The binder covered a stretch of helices and connecting loops on a bacterial ABC transporter domain-containing protein, a surface where nonpolar side chains lay among polar and charged ones. The binder was an 86-residue minibinder that presented two helices and the loop between them. All structures and outcomes below are model predictions, and none was checked by experiment.

Target sequence: MALLKTVNLRKQFGETRACDGVNFVVNKGEFLSLVGSNGAGKTTLVNLISAHLQPDSGQILFDDRDITFTTVTDRIKAGIVRSFQIVNLFDGLSVFDNVALSIFSRDGKAVQMAALADHDYDVRREAIEVLGEFGLTNKIEVPAGGLAQGERKLLDVAVAYALRPRLLFLDEPTSGVSTHEKAQIMDTVSSVVRRGMVTAVVIEHDMDVVFRYSDRIVMMHEGSFLADGTPDEIRANKGVASILLGAPLAS

Starting binder: LEELLEALERKIKRLAKEISKYFKKVDDLLKEIYDNQDDDDGGFEDKVKEFEEEFKEYMRQLKDFSVLLGEYKALEELFEEEEKKQ

Modelled complex:
Amino acid sequence: MALLKTVNLRKQFGETRACDGVNFVVNKGEFLSLVGSNGAGKTTLVNLISAHLQPDSGQILFDDRDITFTTVTDRIKAGIVRSFQIVNLFDGLSVFDNVALSIFSRDGKAVQMAALADHDYDVRREAIEVLGEFGLTNKIEVPAGGLAQGERKLLDVAVAYALRPRLLFLDEPTSGVSTHEKAQIMDTVSSVVRRGMVTAVVIEHDMDVVFRYSDRIVMMHEGSFLADGTPDEIRANKGVASILLGAPLAS
Amino acid sequence: LEELLEALERKIKRLAKEISKYFKKVDDLLKEIYDNQDDDDGGFEDKVKEFEEEFKEYMRQLKDFSVLLGEYKALEELFEEEEKKQ
């Protein structure tokens, strides 16, 4: 059952067709990886879906509704959330406050006297539960700016997850961390996201991570898709697997 | 006891309204940050710092309100128990 569809989605920057008629389908409950060389169009596609860019033509459908020209805030309210953005974390706020902020923002306005207090208790309880799922309860009072990089990666996802997304974009969640930490982060993230029944799209360049954790791998090249399949299907395609696993794209 | 409950109730209602207005201010700042996060100038960083301070204050006010409401509910239970004895 499709959660997200793009229909002939196009975006051009000068002579570069960053998205060249892209028909992207994401089904509910998928954990898929979007791969390809730098400049293949991955970031542009995610920016179009998250409303950080407007398409030149085509449509974006979410749960069968046309959202092509809605704002970033509208997409977040609809359930399209992206982690690892510049201001996804507030470094001056504690770990707890960052997660609580997501929950308060998700739930919206204050209401009657008694509902306000009940809501406060519920938000605080949920924030602790989310942090527990991500292994961060020992750091709840620490300012986010004081976290080690691996812990910061987990908090970035926790903050996005606390918004109760229907579709979560993860932009290189293991970048800049050690090989040991990559597995720890992805074990946690994959487990929490799947238990939460959240549909996820991961931009990742580490192919060991991609093949280990993905239900589906979608490869972009020069603004379009070259491959789309399960890890087993991609491995069985020796030509595609060789491109993804064997040769660095230096030029 | 009844006079104290009425005074606390009025204070609680007033604080709830003030907190709701303050949350609106905080929420507006957050939306502004999200909608303009690609603008990387000194004004944007100042907006982020302003938001962080405003949210900390909101959380402090909410904590104070929750304590006060808990006190009110405890007194309300005592008042109801005294009414049953009569």
């Amino acid at each position: 059952m499709a959660l997200l569809k793009t229909v002939n989605l196009r975006k051009q920057f000068g002579e570069t067709r960053a998205c060249d008629g892209v028909n992207f389908v994401v089904n509910k409950g998928e954990f898929l990886s979007l791969v390809g060389s730098n400049g293949a169009g991955k970031t542009t596609l995610v920016n179009l879906i998250s409303a950080h860019l407007q398409p030149d033509s085509g449509q974006i459908l979410f749960d069968d509704r046309d959202i092509t020209f809605t704002t970033v805030t509208d997409r977040i309210k609809a359930g399209i959330v992206r982690s690892f953005q510049i201001v996804n974390l507030f470094d001056g706020l504690s770990v707890f406050d960052n997660v609580a902020l997501s929950i308060f923002s998700r739930d919206g306005k204050a209401v009657q006297m008694a509902a306000l207090a009940d809501h406060d208790y519920d938000v605080r309880r949920e924030a602790i539960e989310v942090l527990g799922e991500f292994g961060l309860t020992n750091k709840i009072e620490v300012p986010a700016g004081g976290l080690a990089q691996g812990e910061r990666k987990l908090l970035d996802v926790a903050v996005a997850y606390a918004l109760r997304p229907r579709l979560l974009f993860l932009d290189e969640p293991t970048s800049g961390v050690s090989t040991h930490e990559k597995a720890q982060i992805m074990d946690t993230v994959s487990s929490v996201v799947r238990r939460g029944m959240v549909t996820a799209v991961v931009i990742e360049h580490d192919m060991d991570v991609v093949f280990r954790y993905s239900d589906r791998i979608v490869m972009m090249h020069e603004g379009s898709f070259l491959a789309d399949g399960t890890p087993d299907e991609i491995r069985a395609n020796k030509g595609v697997a060789s491109i993804l696993l064997g040769a660095p794209l230096a030029s | 006891l009844e006079e104290l409950l009425e005074a606390l109730e009025r204070k609680i209602k007033r604080l709830a309204k003030e907190i709701s207005k303050y949350f609106k201010k905080v929420d507006d700042l957050l939306k502004e940050i999200y909608d303009n996060q690609d603008d990387d100038d000194g004004g944007f960083e100042d907006k982020v710092k302003e938001f962080e301070e405003e949210f900390k204050e909101y959380m402090r006010q909410l904590k104070d309100f929750s304590v006060l409401l808990g006190e009110y509910k405890a007194l309300e239970e005592l008042f109801e128990e005294e009414e049953k004895k009569q």

## Mutant 1: positions 31 and 65

Changing K to Q at position 31 and F to L at position 65 was predicted to be harmless. Neither side chain at 31, in the first helix, held a steady contact. In the second helix, F65 had lain against target M113, L116 and A117, whereas leucine reached only L116, suggesting that the ring's extra reach was dispensable. The starting design remained the running best.

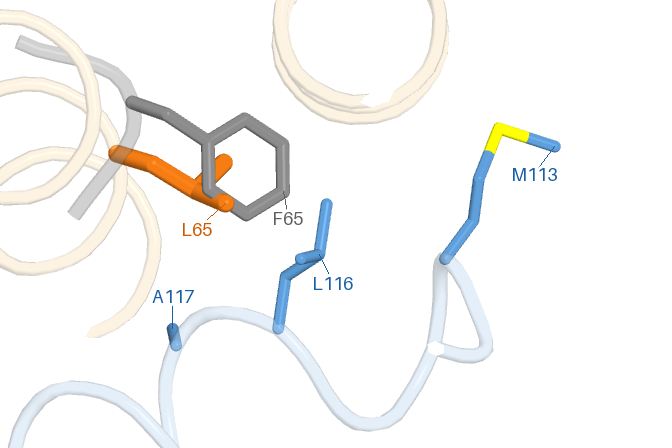
F to L at position 65 beside target M113, L116 and A117, with the old side chain gray, the new one orange and target residues blue. Throughout, dashed lines are the polar contacts of just the one model drawn; only those that persist from model to model count as bonds in the text.

## Mutant 2: positions 30 and 37

With L to N at position 30 and Q to E at position 37, the mutant ranked lower and could not be placed reliably. Binder L30 had touched target F90, and Q37, in the loop, had touched target V87. Adding polarity or charge beside these nonpolar residues was a plausible cause.

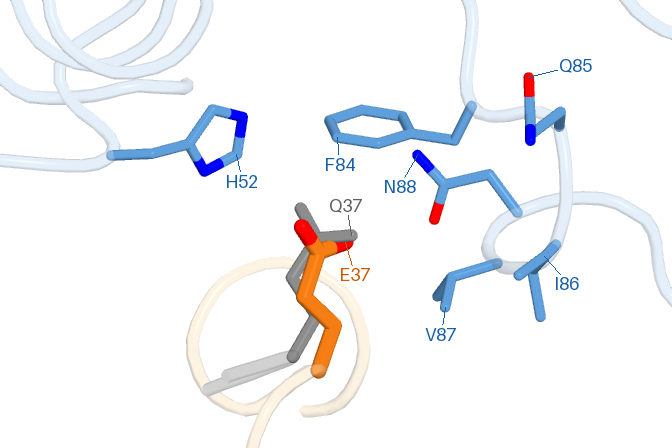
Q to E at position 37, near target H52, Q85, I86 and V87.

## Mutant 3: positions 38 and 59

D to F at position 38, together with M to F at position 59, weakened the modelled interaction and left the binding mode uncertain. Binder D38 had no steady partner, while M59 had rested on target F104. A rigid ring may have fitted poorly where flexible methionine had sat, though the loop mutation could also have been responsible.

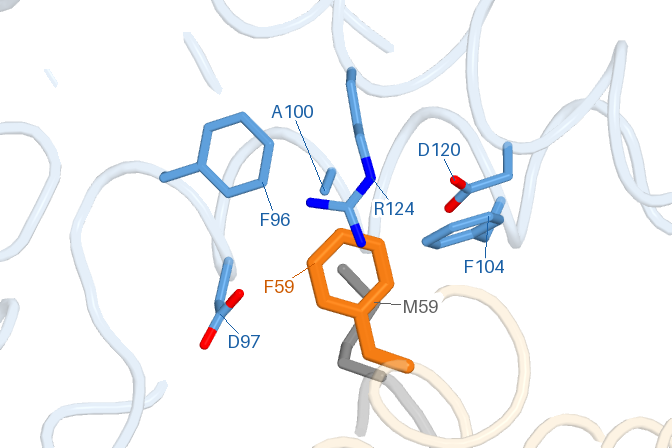
M to F at position 59, near target F96, D97 and F104.

## Mutant 4: positions 51 and 62

The pair F to N at position 51 and L to G at position 62 was inferior by the score, with no dependable placement. Binder F51 had covered target F90 and L101, and L62 had met target F104, L116 and D120. Both mutations removed nonpolar surface, and glycine may also have loosened the second helix.

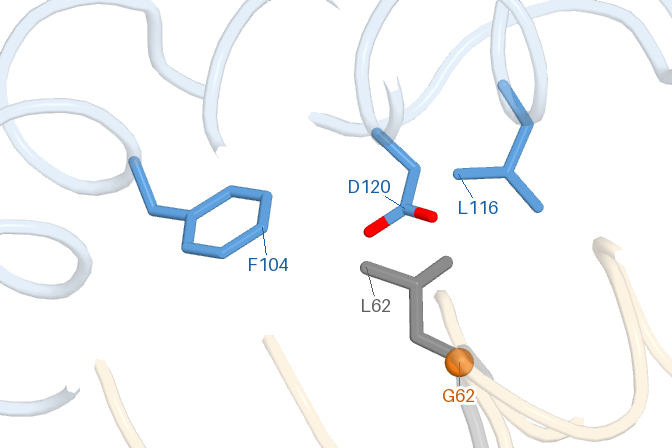
L to G at position 62, overlaid on the earlier pose, with target F104, L116 and D120.

## Mutant 5: positions 12 and 34

I to L at position 12 and Y to W at position 34 were expected to enhance affinity greatly. Binder L12 kept the contact with target M113. Y34 had only grazed target V87, but tryptophan lay against target T73 and I76, and neighboring binder D35 gained hydrogen bonds to the backbone of target V72 and T73. Binder L69 lost its contact with target A117. The larger ring probably anchored the end of the first helix, although it was not tested alone. This mutant became the running best.

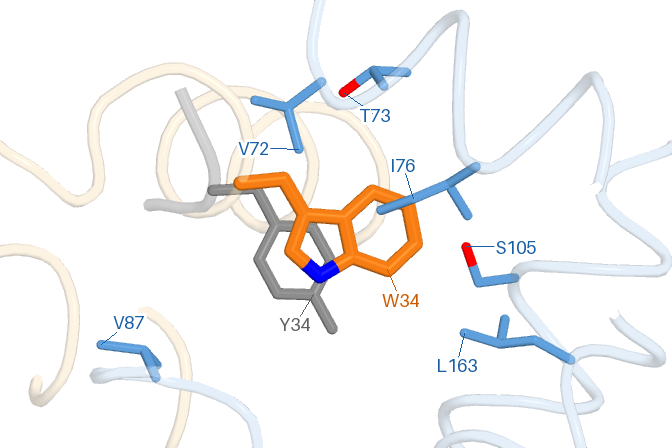
Y to W at position 34, near target V72, T73, I76 and V87.

## Mutant 6: positions 23 and 44

Introducing F to P at position 23 and F to L at position 44 was predicted to be harmful. Binder F23 had contacted target F104 and G108, whereas proline reached only target K109. Leucine at 44 retained little of the contact with target V87. Binder Q37 gained target Q85, but L12 and L62 lost target M113 and L116 respectively, perhaps because proline distorted the first helix.

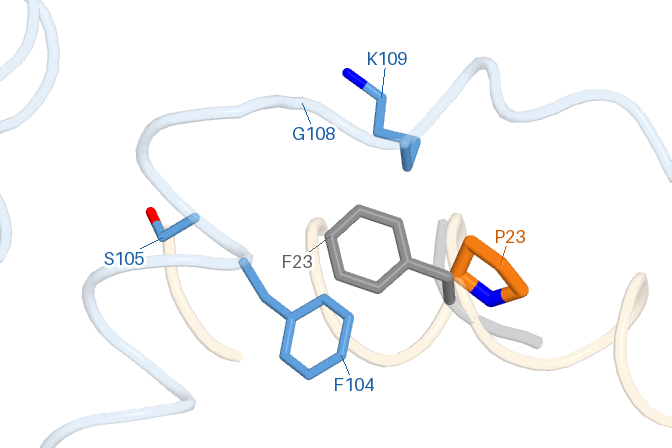
F to P at position 23, near target F104, G108 and K109.

## Mutant 7: positions 31 and 51

The modelled interaction grew stronger with K to E at position 31 and F to Y at position 51. In the running best, binder K31 had sat near the like charge of target K77. Glutamate formed a salt bridge there and added a backbone hydrogen bond to target T73. Binder Y51 preserved the contacts with target F90 and L101, and D27 gained target S105. Charge pairing may have helped, but its share was not isolated. Both mutations were carried forward.

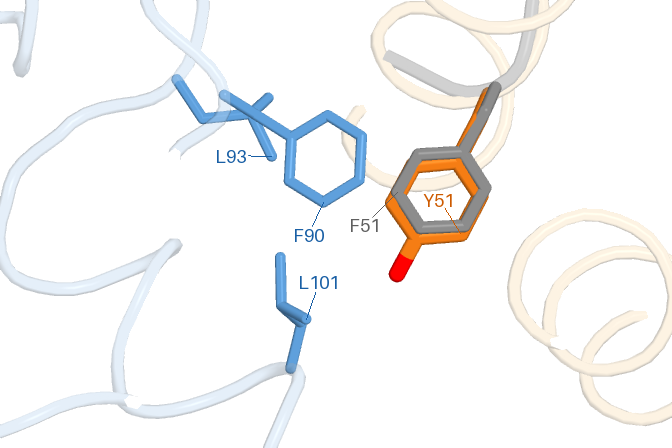
F to Y at position 51, with target F90, L93 and L101.

## Mutant 8: positions 20 and 51

A mutant bearing S to F at position 20 and Y to W at position 51 ranked far lower, and its position on the target was unresolved. Binder S20 had hydrogen-bonded to the backbone of target V111, which a phenylalanine side chain cannot do. Tryptophan may also have been too bulky for the site at target F90 and L101.

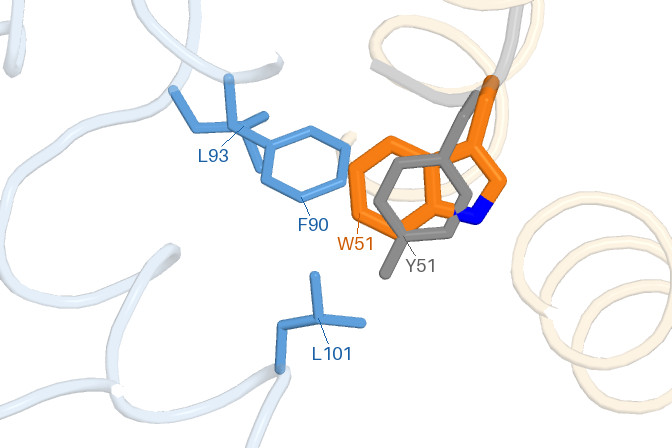
Y to W at position 51, with target F90, L93 and L101.

## Mutant 9: positions 55 and 56

F to H at position 55 and K to P at position 56 were expected to reduce affinity sharply, and no trustworthy complex emerged. Binder F55 had nestled among target L93, D97, L101 and F104, while K56 had hydrogen-bonded to the backbone of target G92. Histidine probably suited this largely nonpolar site poorly, and proline tends to break helices.

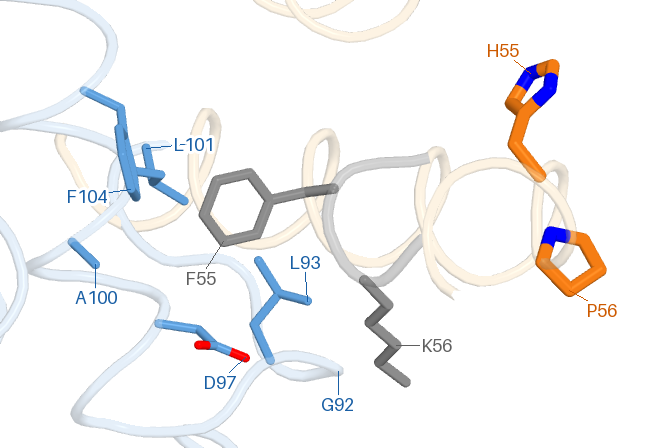
F to H at position 55 and K to P at position 56, overlaid on the earlier pose, with target G92, L93, L101 and F104.

## Mutant 10: positions 35 and 62

Combining D to G at position 35 with L to Q at position 62 proved far inferior by the score and left the docking in doubt. Glycine removed the carboxylate that had bonded to target V72 and T73, while glutamine put a polar group where leucine had met target F104 and L116. Either could explain the result.

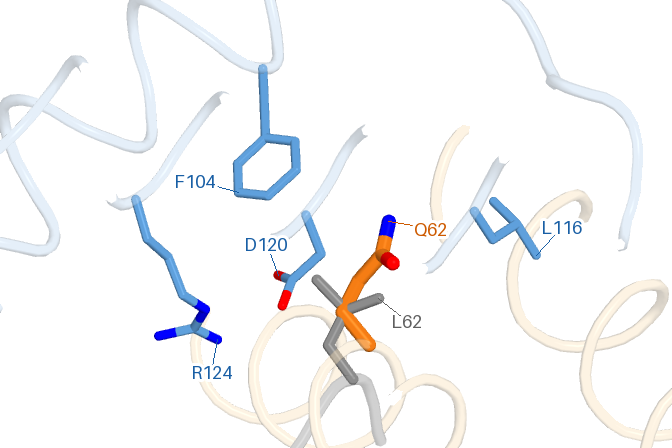
L to Q at position 62, with target F104, L116 and D120.

## Mutant 11: positions 27 and 55

After D to Q at position 27 and F to P at position 55, the modelled interaction was much weaker and had no settled geometry. Binder D27 had hydrogen-bonded to target S105. Proline both removed the ring that had touched target L93, L101 and F104 and threatened the helix, making it the likelier cause.

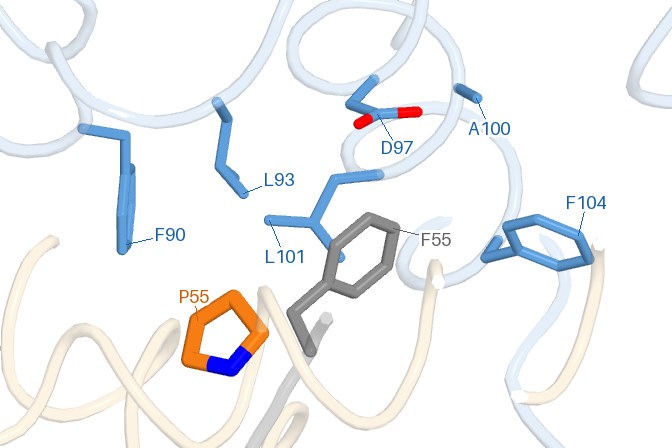
F to P at position 55, with target L93, D97, L101 and F104.

## Mutant 12: positions 16 and 51

A to G at position 16 and Y to K at position 51 were predicted to be very harmful, yielding no credible arrangement. Glycine gave up the methyl group that had touched target M113. Lysine presumably brought an unpaired charge against target F90 and L101.

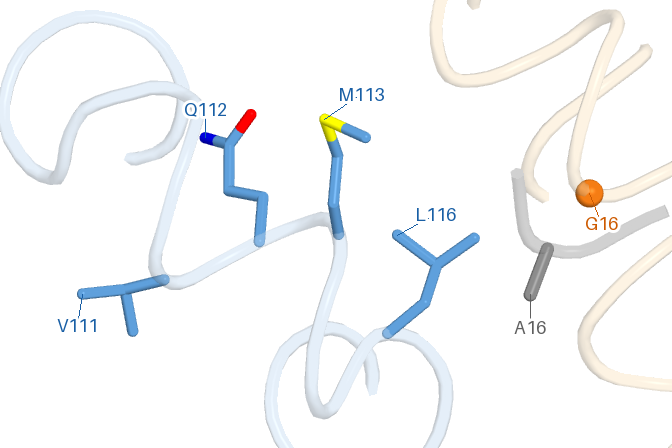
A to G at position 16, near target V111, M113 and L116.

## Mutant 13: positions 55 and 62

With F to R at position 55 and L to F at position 62, the design ranked much lower and could not be positioned with confidence. Both original side chains had bordered target F104. Arginine probably matched its nonpolar surroundings badly, despite nearby target D97, and a ring at 62 may have crowded target F104 and L116.

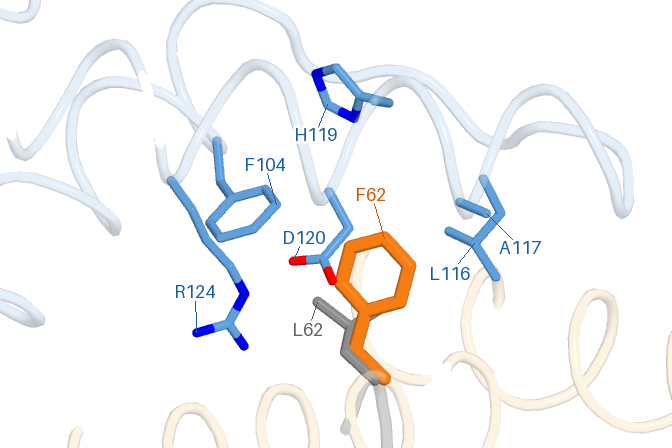
L to F at position 62, overlaid on the earlier pose, with target F104, L116 and D120.

## Mutant 14: positions 35 and 56

D to E at position 35 with K to L at position 56 was expected to reduce affinity. Binder E35 kept the bonds to target V72 and T73 and also reached target T71. Binder L56 still touched target L93 but lost the bond to G92. Hydrogen bonds from binder E31, D38 and S66 to target T73, H52 and D120, respectively, also disappeared. These scattered losses apparently outweighed the local gain.

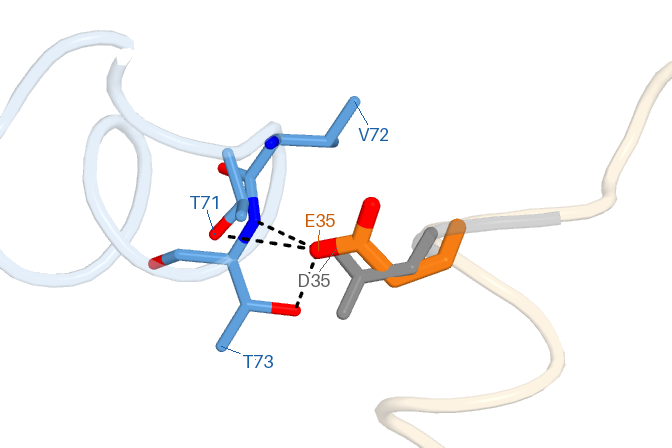
D to E at position 35, with target T71, V72 and T73.

## Mutant 15: positions 23 and 37

F to K at position 23 and Q to K at position 37 made the modelled interaction far weaker, with no reliable binding mode. Lysine at 23 replaced the ring against target F104 and G108 and may have been repelled by target K109. Binder Q37 had touched target H52 and hydrogen-bonded to target Q85, an arrangement lysine might not reproduce.

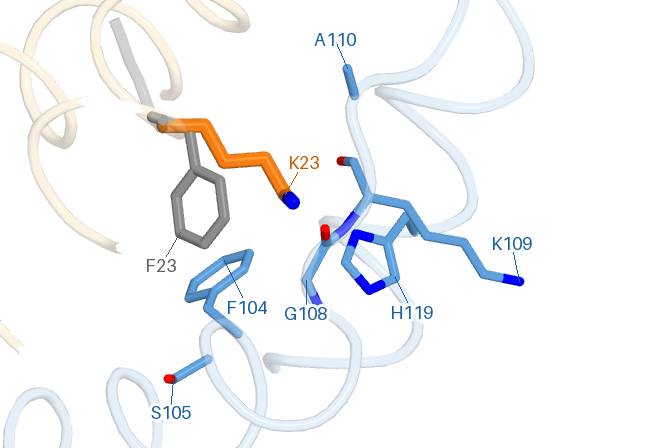
F to K at position 23, overlaid on the earlier pose, with target F104, G108 and K109.

## Mutant 16: positions 31 and 51

E to R at position 31 and Y to I at position 51 left the ranking essentially unchanged. Binder R31 still touched target T73 but faced target K77 with a like charge, and I51 kept target F90 while losing L101. Binder L12 and D27 also lost their partners. The contacts did not explain this tolerance, which suggested that neither the salt bridge nor a ring at 51 was essential. The mutations were not kept.

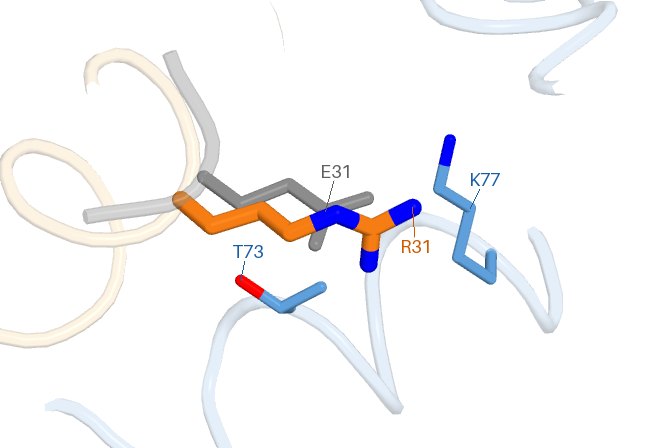
E to R at position 31, with target T73 and K77.

## Mutant 17: positions 69 and 74

The mutant with L to D at position 69 and A to V at position 74 was superior by the score. Binder L69 had only brushed target A117, whereas aspartate sat against it. Position 74 made no steady contact in either form, and binder L12 and F65 both lost target M113. These contacts offered no clear reason for the gain. The mutant became the running best.

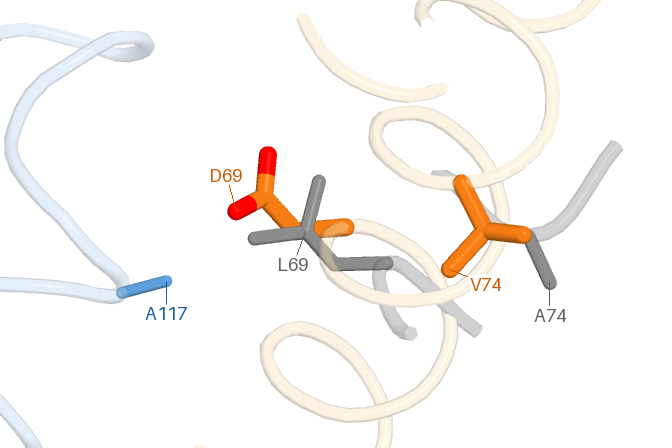
L to D at position 69 and A to V at position 74, with target A117.

## Mutant 18: positions 59 and 82

M to R at position 59 and E to L at position 82 were predicted to be neutral. Binder R59 kept target F104, added target F96 and formed a salt bridge with target D97, but it also approached target R124, so attraction and repulsion may have cancelled. Neither residue at 82 engaged the target. The running best was unchanged.

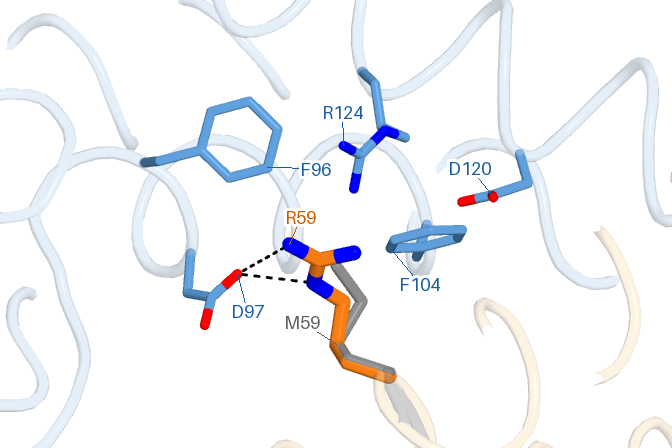
M to R at position 59, with target F96, D97, F104 and R124.

## What the predictions favored

The best design was mutant 17, which carried L12, E31, W34, Y51, D69 and V74. It ranked far higher than the start, and its interface was predicted with confidence.

Final binder: LEELLEALERKLKRLAKEISKYFKKVDDLLEEIWDNQDDDDGGFEDKVKEYEEEFKEYMRQLKDFSVLDGEYKVLEELFEEEEKKQ

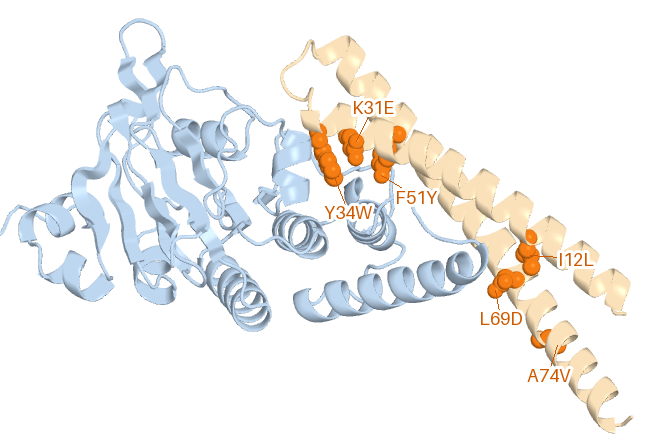
The final complex, with the target pale blue, the binder pale orange and side chains that differ from the start as orange spheres.

The predictions favored nonpolar cover for target F90, L93, L101, F104 and L116, supplied by binder F23, L30, Y51, F55 and L62. Position 51 accepted F, Y or I, while every mutant altering 23, 55 or 62 ranked lower. Because mutations came in pairs, these individual preferences remained inferences.

Around that core, the models favored W34 against target T73 and I76, D35 bonding to target V72 and T73, an uncharged Q37 in the loop, and K56 bonding to target G92. Acidic binder residues at 27, 28 and 31 complemented target K109, with E31 also reaching K77, although position 31 was forgiving, as were 59 and 65 for some substitutions. The predictions argued against proline or glycine in the contacting helices, polar or charged groups in the nonpolar core, and extra bulk at positions 51 and 62.